Side-chain swaps in a nanobody against a flavodoxin-like protein

The target was a flavodoxin-like domain-containing protein from the TACK group of archaea: MDAAISSSRQALESRALRKVLVVYYSRTGTTKKVAETIAQALGCDVEEVIDTKDRSGLIGWLRSGRDAASRKLTTIEKTKNRPETYDVVVIGTPVWNGKASTPIMTYVSQYKDLFKEVAFFCTHDGSGEGALRDLETLCGKKPLATLALRRKQEVATGEYVGKAKRFASKVAG

The starting binder was a 115-residue nanobody (VHH): QLQLVESGGGLVQAGGSMRLSCAASRNDNIVTTGWHRQAPGKQRELVAKIFIDGTIYADSVKGRFTISRDNTKNTVYLQMNSLKVEDTAVYYCAAHDLKYLKDYWGQGTQVTVSS

Predicted structure:
């Protein structure tokens, strides 16, 4: 009994030693929902990237699309977690004009040289492939896993949860 | 499309100082510029990086090295103080162009620290 319990605890502790950080940006909360589900499944730290530029309302929506299309920089608030202290950094972004969001591209461009392993997820209205490709190209690393979720059909309905948990399982190894 | 030219490397005694320069042919769309180094038999590692509102340093060089930028000359500098033998490496300037999602690298400059 005690030896079997101790062996099982050690196996669980080995898997828990893979230290993960989930980093995301969310304009309207859709990407936040997914990030929270993934982080809860992993029991890991979460970093919300805070854009200093106002992205609210119709004007914010139009500006966000224009900024992403031109690959314009933004300023983000100082982050709270040091990505170099994690084994895996999970990057989550909404898709803006077929690309990863400007705040996420800013974060990744600043910190990518400190990442060990990476994984990506995005929330989109049409296709996530451009955003995922942008992140892979920018990081210069093949991700452990990717996840692209439809905002209305999958996230808003709650149907995303199974996919998010499977993605988290691939990240955990 | 972007050319980076390093200068300032050479031989220096342990405890000494040296400044590296990285002149860029342009600065539009360049979001980060930094220095990496590769010692013999080791992988290339980040030394320091400068972006619009901050800097990052490797732990091994904090307090000894300073990265700075002169935008009027499109030049990034690495001031290296209190040099150690283990700082011996080829130092590469690298810049990231976000418009093309591309890193550009210089040819490298040798820094040799003798005891």
């Amino acid at each position: 009994m005690d030896a079997a319990i101790s062996s099982s605890r050690q196996a669980l502790e080995s898997r828990a030693l893979r230290k993960v950080l989930v980093v995301y940006y969310s304009r309207t909360g859709t990407t936040k929902k997914v990030a929270e589900t993934i982080a809860q499944a992993l029991g890991c730290d979460v970093e919300e990237v805070i854009d200093t530029k106002d992205r609210s309302g119709l004007i914010g929506w139009l500006r966000s699309g224009r900024d992403a299309a031109s690959r314009k920089l933004t300023t983000i608030e100082k982050t709270k977690n040091r990505p170099e202290t994690y084994d895996v950094v999970v990057i989550g972004t909404p898709v803006w004009n077929g690309k990863a969001s400007t705040p996420i591209m800013t974060y990744v461009s600043q910190y990518k040289d400190l990442f060990k392993e990476v994984a990506f997820f995005c929330t989109h209205d049409g296709s996530g492939e451009g955003a995922l490709r942008d992140l892979e190209t920018l990081c210069g690393k093949k991700p452990l896993a990717t996840l692209a979720l439809r905002r209305k059909q999958e996230v808003a309905t709650g149907e995303y949860v199974g996919k998010a948990k499977r993605f988290a399982s691939k990240v955990a190894g | 499309q972007l050319q980076l030219v390093e200068s300032g490397g050479g031989l220096v005694q342990a405890g000494g100082s040296m400044r590296l320069s990285c002149a860029a042919s342009r600065n539009d769309n360049i979001v980060t510029t930094g220095w990496h180094r590769q010692a013999p038999g080791k992988q290339r590692e980040l030394v320091a990086k400068i972006f619009i509102d901050g800097t990052i340093y490797a732990d091994s060089v904090k307090g000894r090295f300073t990265i700075s930028r002169d935008n009027t000359k499109n030049t990034v500098y690495l001031q290296m103080n209190s040099l150690k033998v283990e700082d011996t490496a080829v130092y590469y300037c690298a810049a990231h162009d976000l418009k093309y999602l591309k890193d550009y690298w210089g040819q490298g400059t040798q820094v040799t620290v003798s005891s």

The site was mostly helical. Target residues S109, Q110, Y111, K112 and D113 formed a largely polar stretch, accompanied by hydrophobic M105, L114 and L138 and by D134 and T137, while a loop supplied R71 and L73. Residues are numbered sequentially along each chain, not by an antibody scheme. Every structure and binding outcome described here was computed rather than measured. Each design was made from, and compared with, the best so far, called the incumbent.

1. The first design was F51→H/L98→Y/K99→Q. In the starting binder, F51 of CDR2 lay against target Q110, L98 of CDR3 rested on target R71 and L73, and K99 grazed R71. The modelled interface deteriorated sharply. No reliable binding pose emerged, so there were no new contacts to interpret, and no single swap could be blamed.

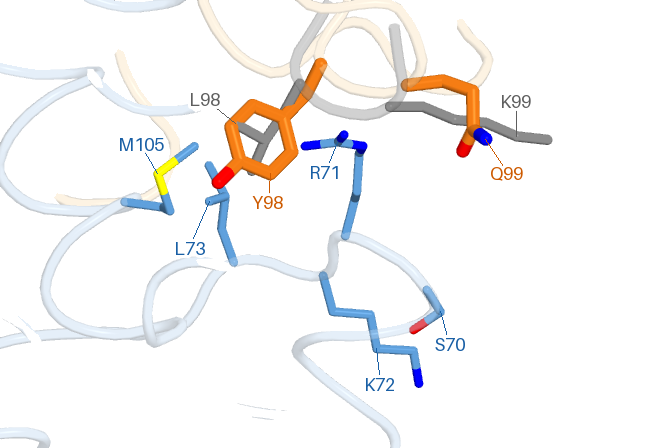
L98→Y and K99→Q near target R71, L73 and M105, with old side chains in gray, new ones in orange and target residues in blue. Only one of the repeated predictions is pictured each time, with dashes for its possible hydrogen bonds; the discussion ignores those that don't recur across predictions.

2. D103→W replaced a CDR3 aspartate that formed a salt bridge with target K112. This was predicted to diminish binding greatly. The nanobody could no longer be placed with confidence, plausibly because tryptophan brought bulk and no negative charge to pair with the lysine.

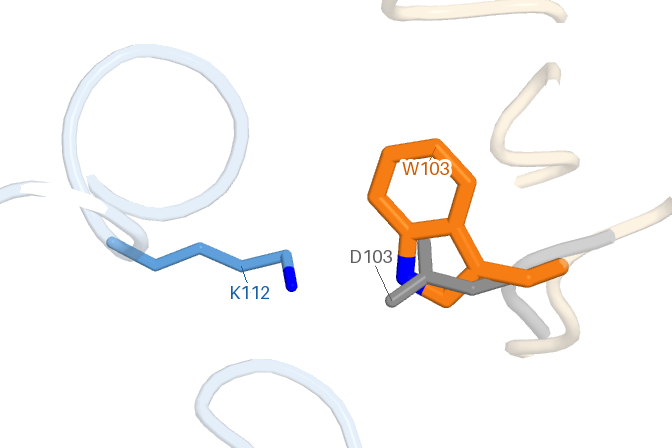
D103→W beside target K112.

3. F51→Q/L101→E changed the ring lying on target Q110 and a CDR3 leucine nestled against target R71, D134 and T137. Predicted binding fell steeply, and the pose became uncertain. A glutamate near target D134 may have been repelled, although losing the phenylalanine could have mattered as much.

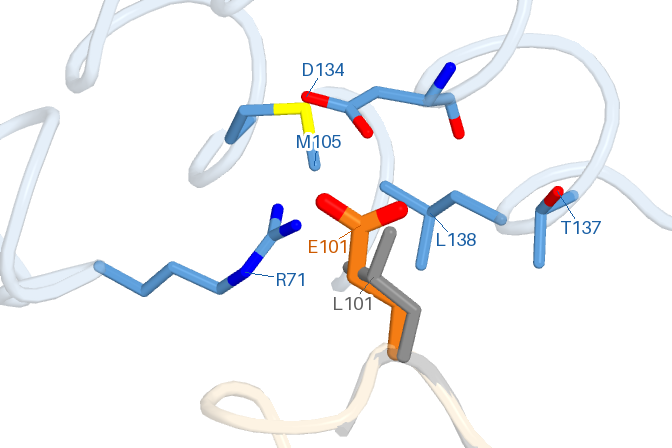
L101→E, laid onto the incumbent's pose, among target R71, M105, D134, T137 and L138.

4. F51→E changed only the residue that covered target Q110. The result was a far poorer modelled interface, with no dependable pose. A phenyl ring offers a broad face for a glutamine to lie against, and a flexible carboxylate that is costly to strip of water was probably a poor substitute.

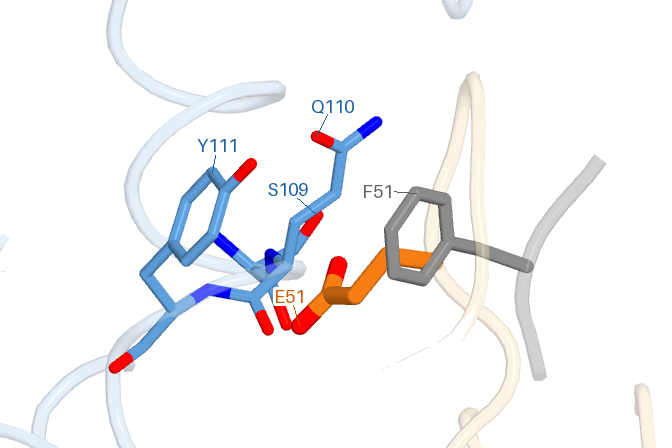
F51→E, laid onto the incumbent's pose, near target S109, Q110 and Y111.

5. K99→D reversed the charge of a CDR3 residue that only brushed target R71. It was predicted to diminish binding severely, and no trustworthy pose was found. So faint a contact did not explain the loss; altered loop shape or overall charge may have been responsible.

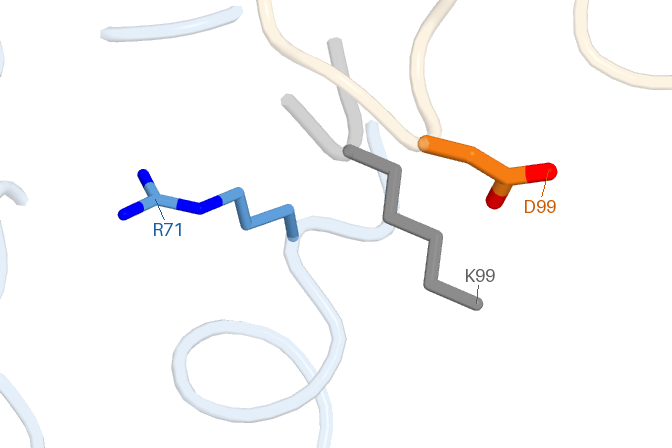
K99→D beside target R71.

6. D103→N exchanged the salt-bridge partner of target K112 for a neutral amide of nearly the same shape. The modelled interface deteriorated badly, leaving the nanobody's position unresolved. Since both asparagine and tryptophan fared poorly here, the negative charge was probably what counted.

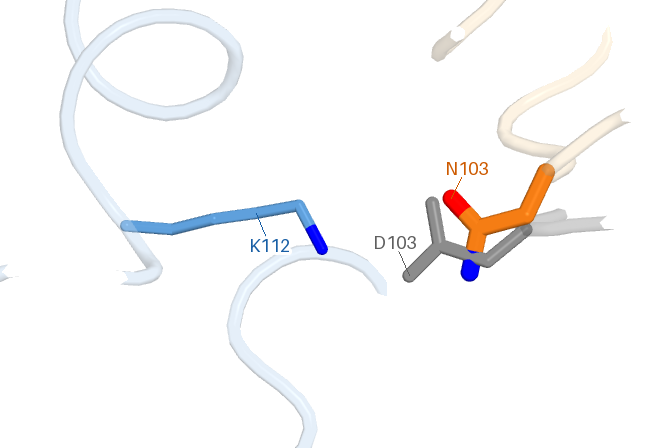
D103→N beside target K112.

7. V31→A shortened a CDR1 side chain that leaned on target L73. The swap was predicted to boost binding, and this design became the incumbent. A31 only skimmed target L73 and S109, but binder T32 now met target Q110 and binder L98 reached target M105. Removing the branched side chain may have let its neighbours settle closer.

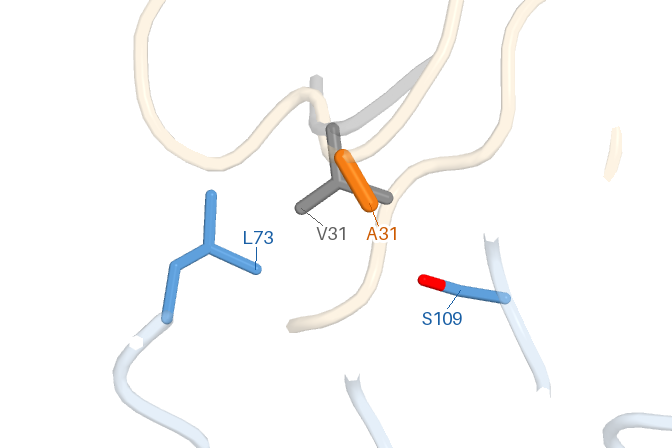
V31→A near target L73 and S109.

8. H96→F/L98→F altered CDR3, where H96 had contacted target K112 and L138, and L98 target L73 and M105. The modelled interface improved, and both swaps were carried forward. Each ring kept its predecessor's partners, with F96 adding target S109 and F98 adding target R71 and K72. Fuller nonpolar coverage of this patch was a likely reason, though neither swap was tested alone.

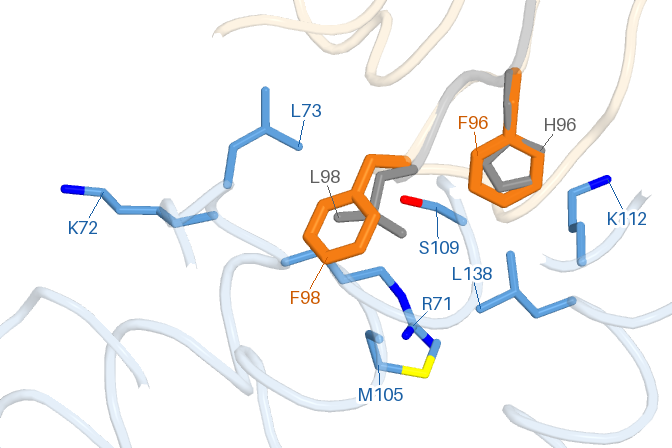
H96→F and L98→F among target R71, K72, L73, M105, S109, K112 and L138.

9. K99→W/L101→K replaced the lysine at the edge of target R71 and the leucine that now sat against target R71, M105, D134 and T137. A large drop in predicted binding followed, without a credible pose. A lysine at binder position 101 might have paired with target D134, but it would also have faced R71 and sacrificed leucine's compact fit. The tryptophan could equally have been at fault.

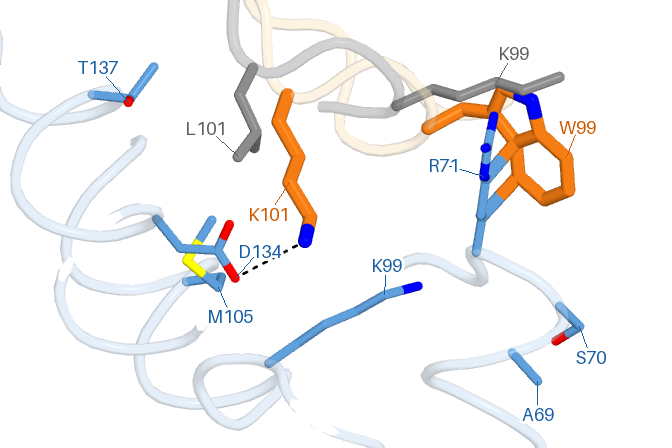
K99→W and L101→K near target R71, M105, D134 and T137.

10. T32→S removed a methyl group from a CDR1 residue in light contact with target S109 and Q110. The modelled interface deteriorated. S32 retained only a glancing contact with S109, suggesting that threonine's branch filled a small space or steadied the loop.

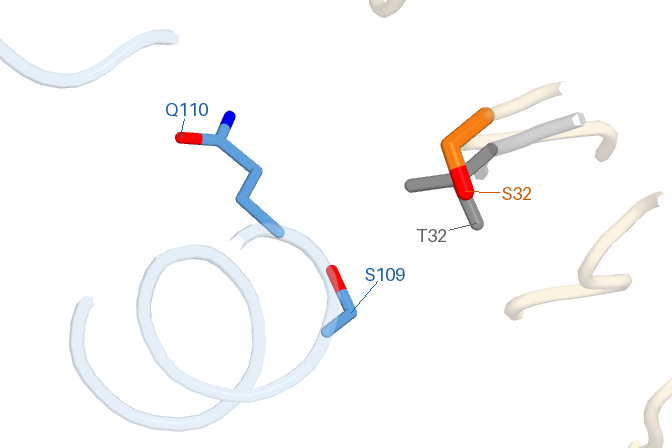
T32→S near target S109 and Q110.

11. K49→Y/K99→W introduced two aromatic residues. K49 of CDR2 had hydrogen-bonded to the backbone of target S109 and Q110 and formed a salt bridge with target D113, whereas binder K99 scarcely reached target R71. The pair was predicted to diminish binding greatly, and the pose was left in doubt. Tyrosine could not reproduce the lysine's charged network, a plausible cause, but K99→W had also been present in design 9 and may have contributed.

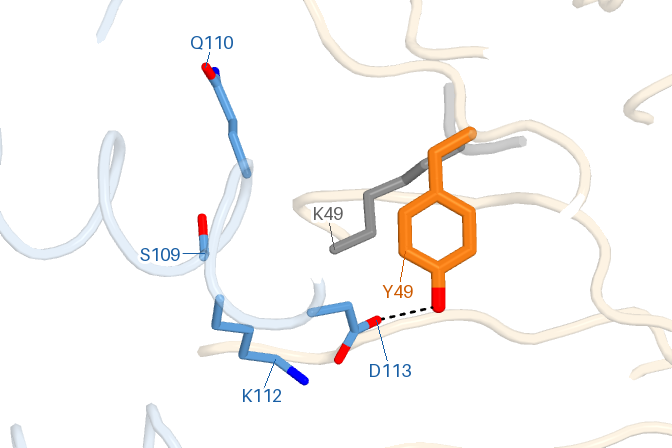
K49→Y near target S109, Q110, K112 and D113.

12. F96→L put a smaller aliphatic side chain where the ring had pressed on target S109, K112 and L138. Predicted binding rose, making this the new incumbent. L96 stayed against S109 and L138 while easing away from K112. The position evidently did not need an aromatic ring, and leucine may have fitted the space more comfortably.

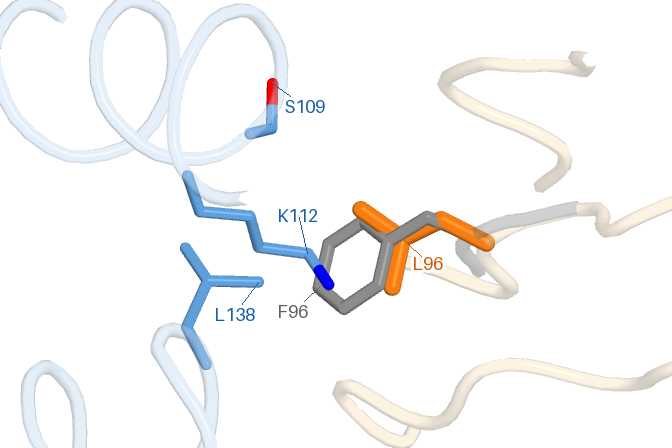
F96→L near target S109, K112 and L138.

13. I52→D placed an acid at a CDR2 position that just reached target T75. The modelled interface was essentially unchanged, and the incumbent stayed. D52 had no persistent target contact, consistent with a peripheral position where a charge could remain in water.

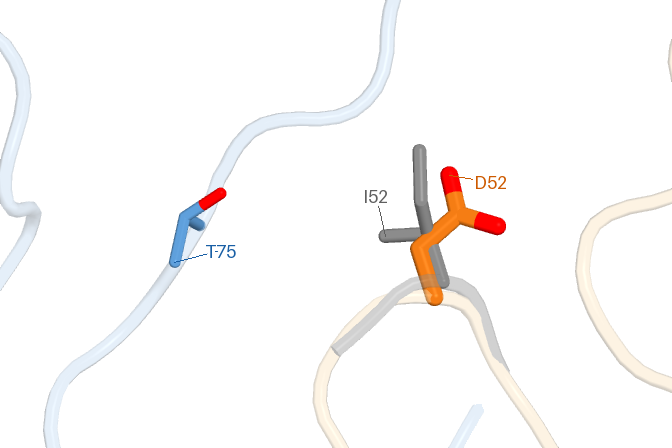
I52→D near target T75.

14. T32→N/L101→T changed a threonine that grazed target S109 and the leucine lodged against target R71, M105, D134 and T137. Together they were predicted to diminish binding. N32 hydrogen-bonded to both the backbone and side chain of S109, while T101 lay against target L138 in place of the leucine's partners. The lost packing may have outweighed the new bonds, but the asparagine was not necessarily helpful either.

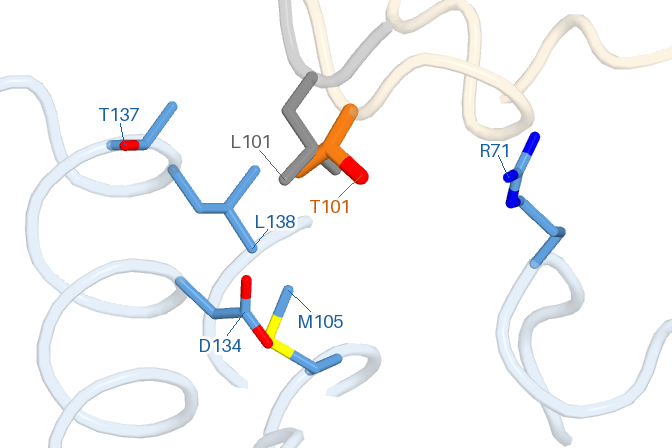
L101→T among target R71, M105, D134, T137 and L138.

15. T32→Q lengthened the same CDR1 residue, which lightly touched target S109. The modelled interface deteriorated, even though Q32 both hydrogen-bonded to S109 and rested against it. The contacts did not explain this. Taken with serine and asparagine, the result suggested that threonine's short, branched shape mattered more than an added hydrogen bond.

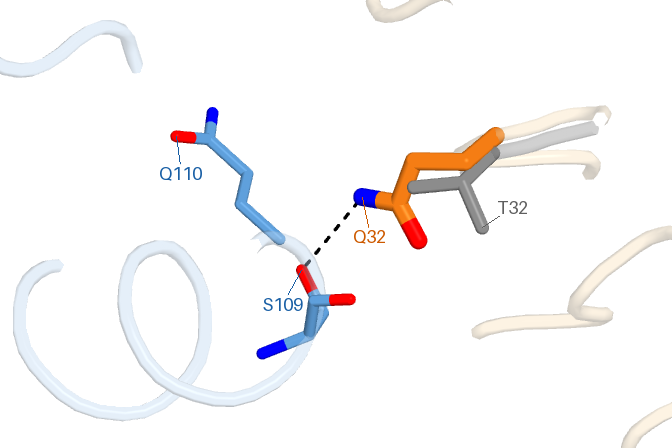
T32→Q near target S109 and Q110.

16. I52→D/D53→G/F98→I spanned CDR2 and CDR3. I52 had brushed target T75, D53 had sat against it, and F98 had covered target R71, L73 and M105. The combination was predicted to boost binding, and all three swaps passed into the incumbent. D52 skimmed target Q110, G53 made no lasting contact, and I98 held on to L73 alone, so the gain was not explained by added packing. Because I52→D had been neutral by itself, glycine's flexibility or isoleucine's fit seemed likelier causes, but neither was isolated.

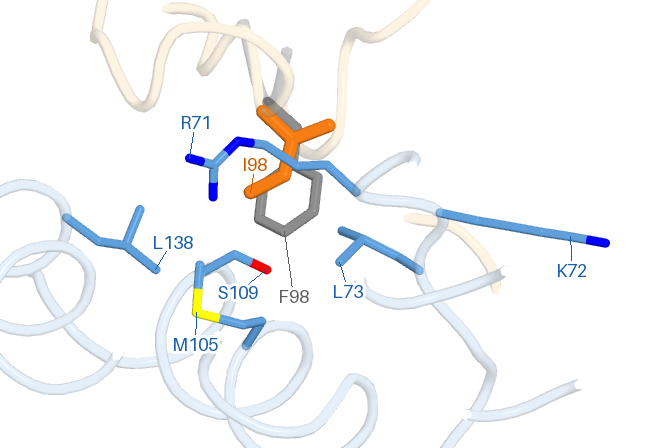
F98→I near target R71, L73 and M105.

17. A31→I/K99→R enlarged an alanine that lay just within reach of target L73 and S109, and replaced a lysine whose backbone now hydrogen-bonded to target R71. Predicted binding declined. I31 pressed on L73 and binder I56 gained contact with target L114, but R99 only grazed R71, without the hydrogen bond. Either that loss or renewed bulk at position 31, echoing design 7, could have been the cause.

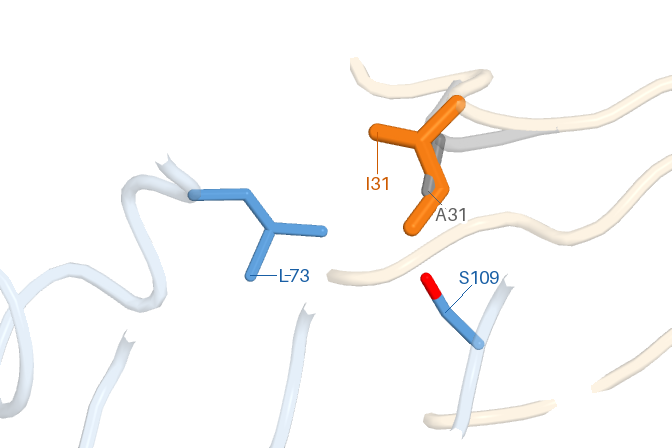
A31→I near target L73 and S109.

The best design overall was design 16, which carried V31→A/I52→D/D53→G/H96→L/L98→I relative to the start. Its interface was modelled with confidence, and it was predicted to bind far better than the starting nanobody.

Its sequence was: QLQLVESGGGLVQAGGSMRLSCAASRNDNIATTGWHRQAPGKQRELVAKIFDGGTIYADSVKGRFTISRDNTKNTVYLQMNSLKVEDTAVYYCAALDIKYLKDYWGQGTQVTVSS

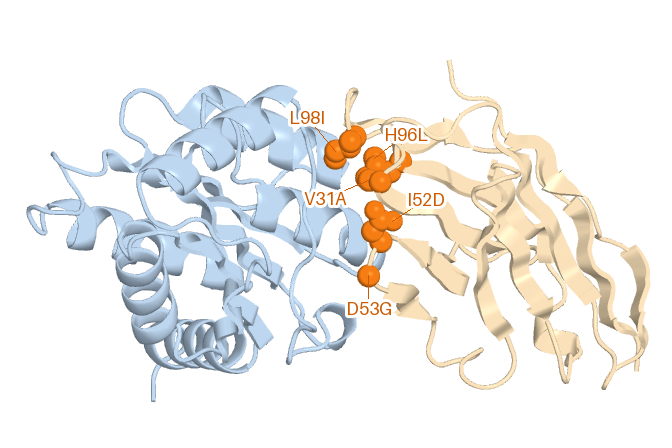
The whole final complex, with the target in pale blue, the binder in pale orange and side chains that differ from the start as orange spheres.

Against this target, the predictions favored two charged anchors supported by nonpolar packing. Binder K49 paired with target D113 and bonded to the backbone of S109 and Q110, while binder D103 paired with target K112, where even a neutral look-alike fared badly. Around them, binder F51 offered an aromatic face to target Q110, and binder L101 spanned target R71, M105, D134 and T137. Binder L46, against target D113 and L114, and I56, against target Y111, also belonged to the interface but were never varied.

Elsewhere on the binder, the predictions favored modest size: leucine at 96 against target S109, K112 and L138, a hydrophobic residue such as isoleucine at 98 against target L73, alanine at 31 and threonine at 32. Aspartate at 52 and glycine at 53 were accommodated at the rim. Lysine was best kept at 99, since every design that replaced it lost ground, although only aspartate was tested alone. The predictions argued against neutralizing the anchors, placing acids at 51 or 99, or putting longer polar side chains at 32 for the sake of a hydrogen bond. On the weaker evidence of combined swaps, they also discouraged polar or charged residues at 101.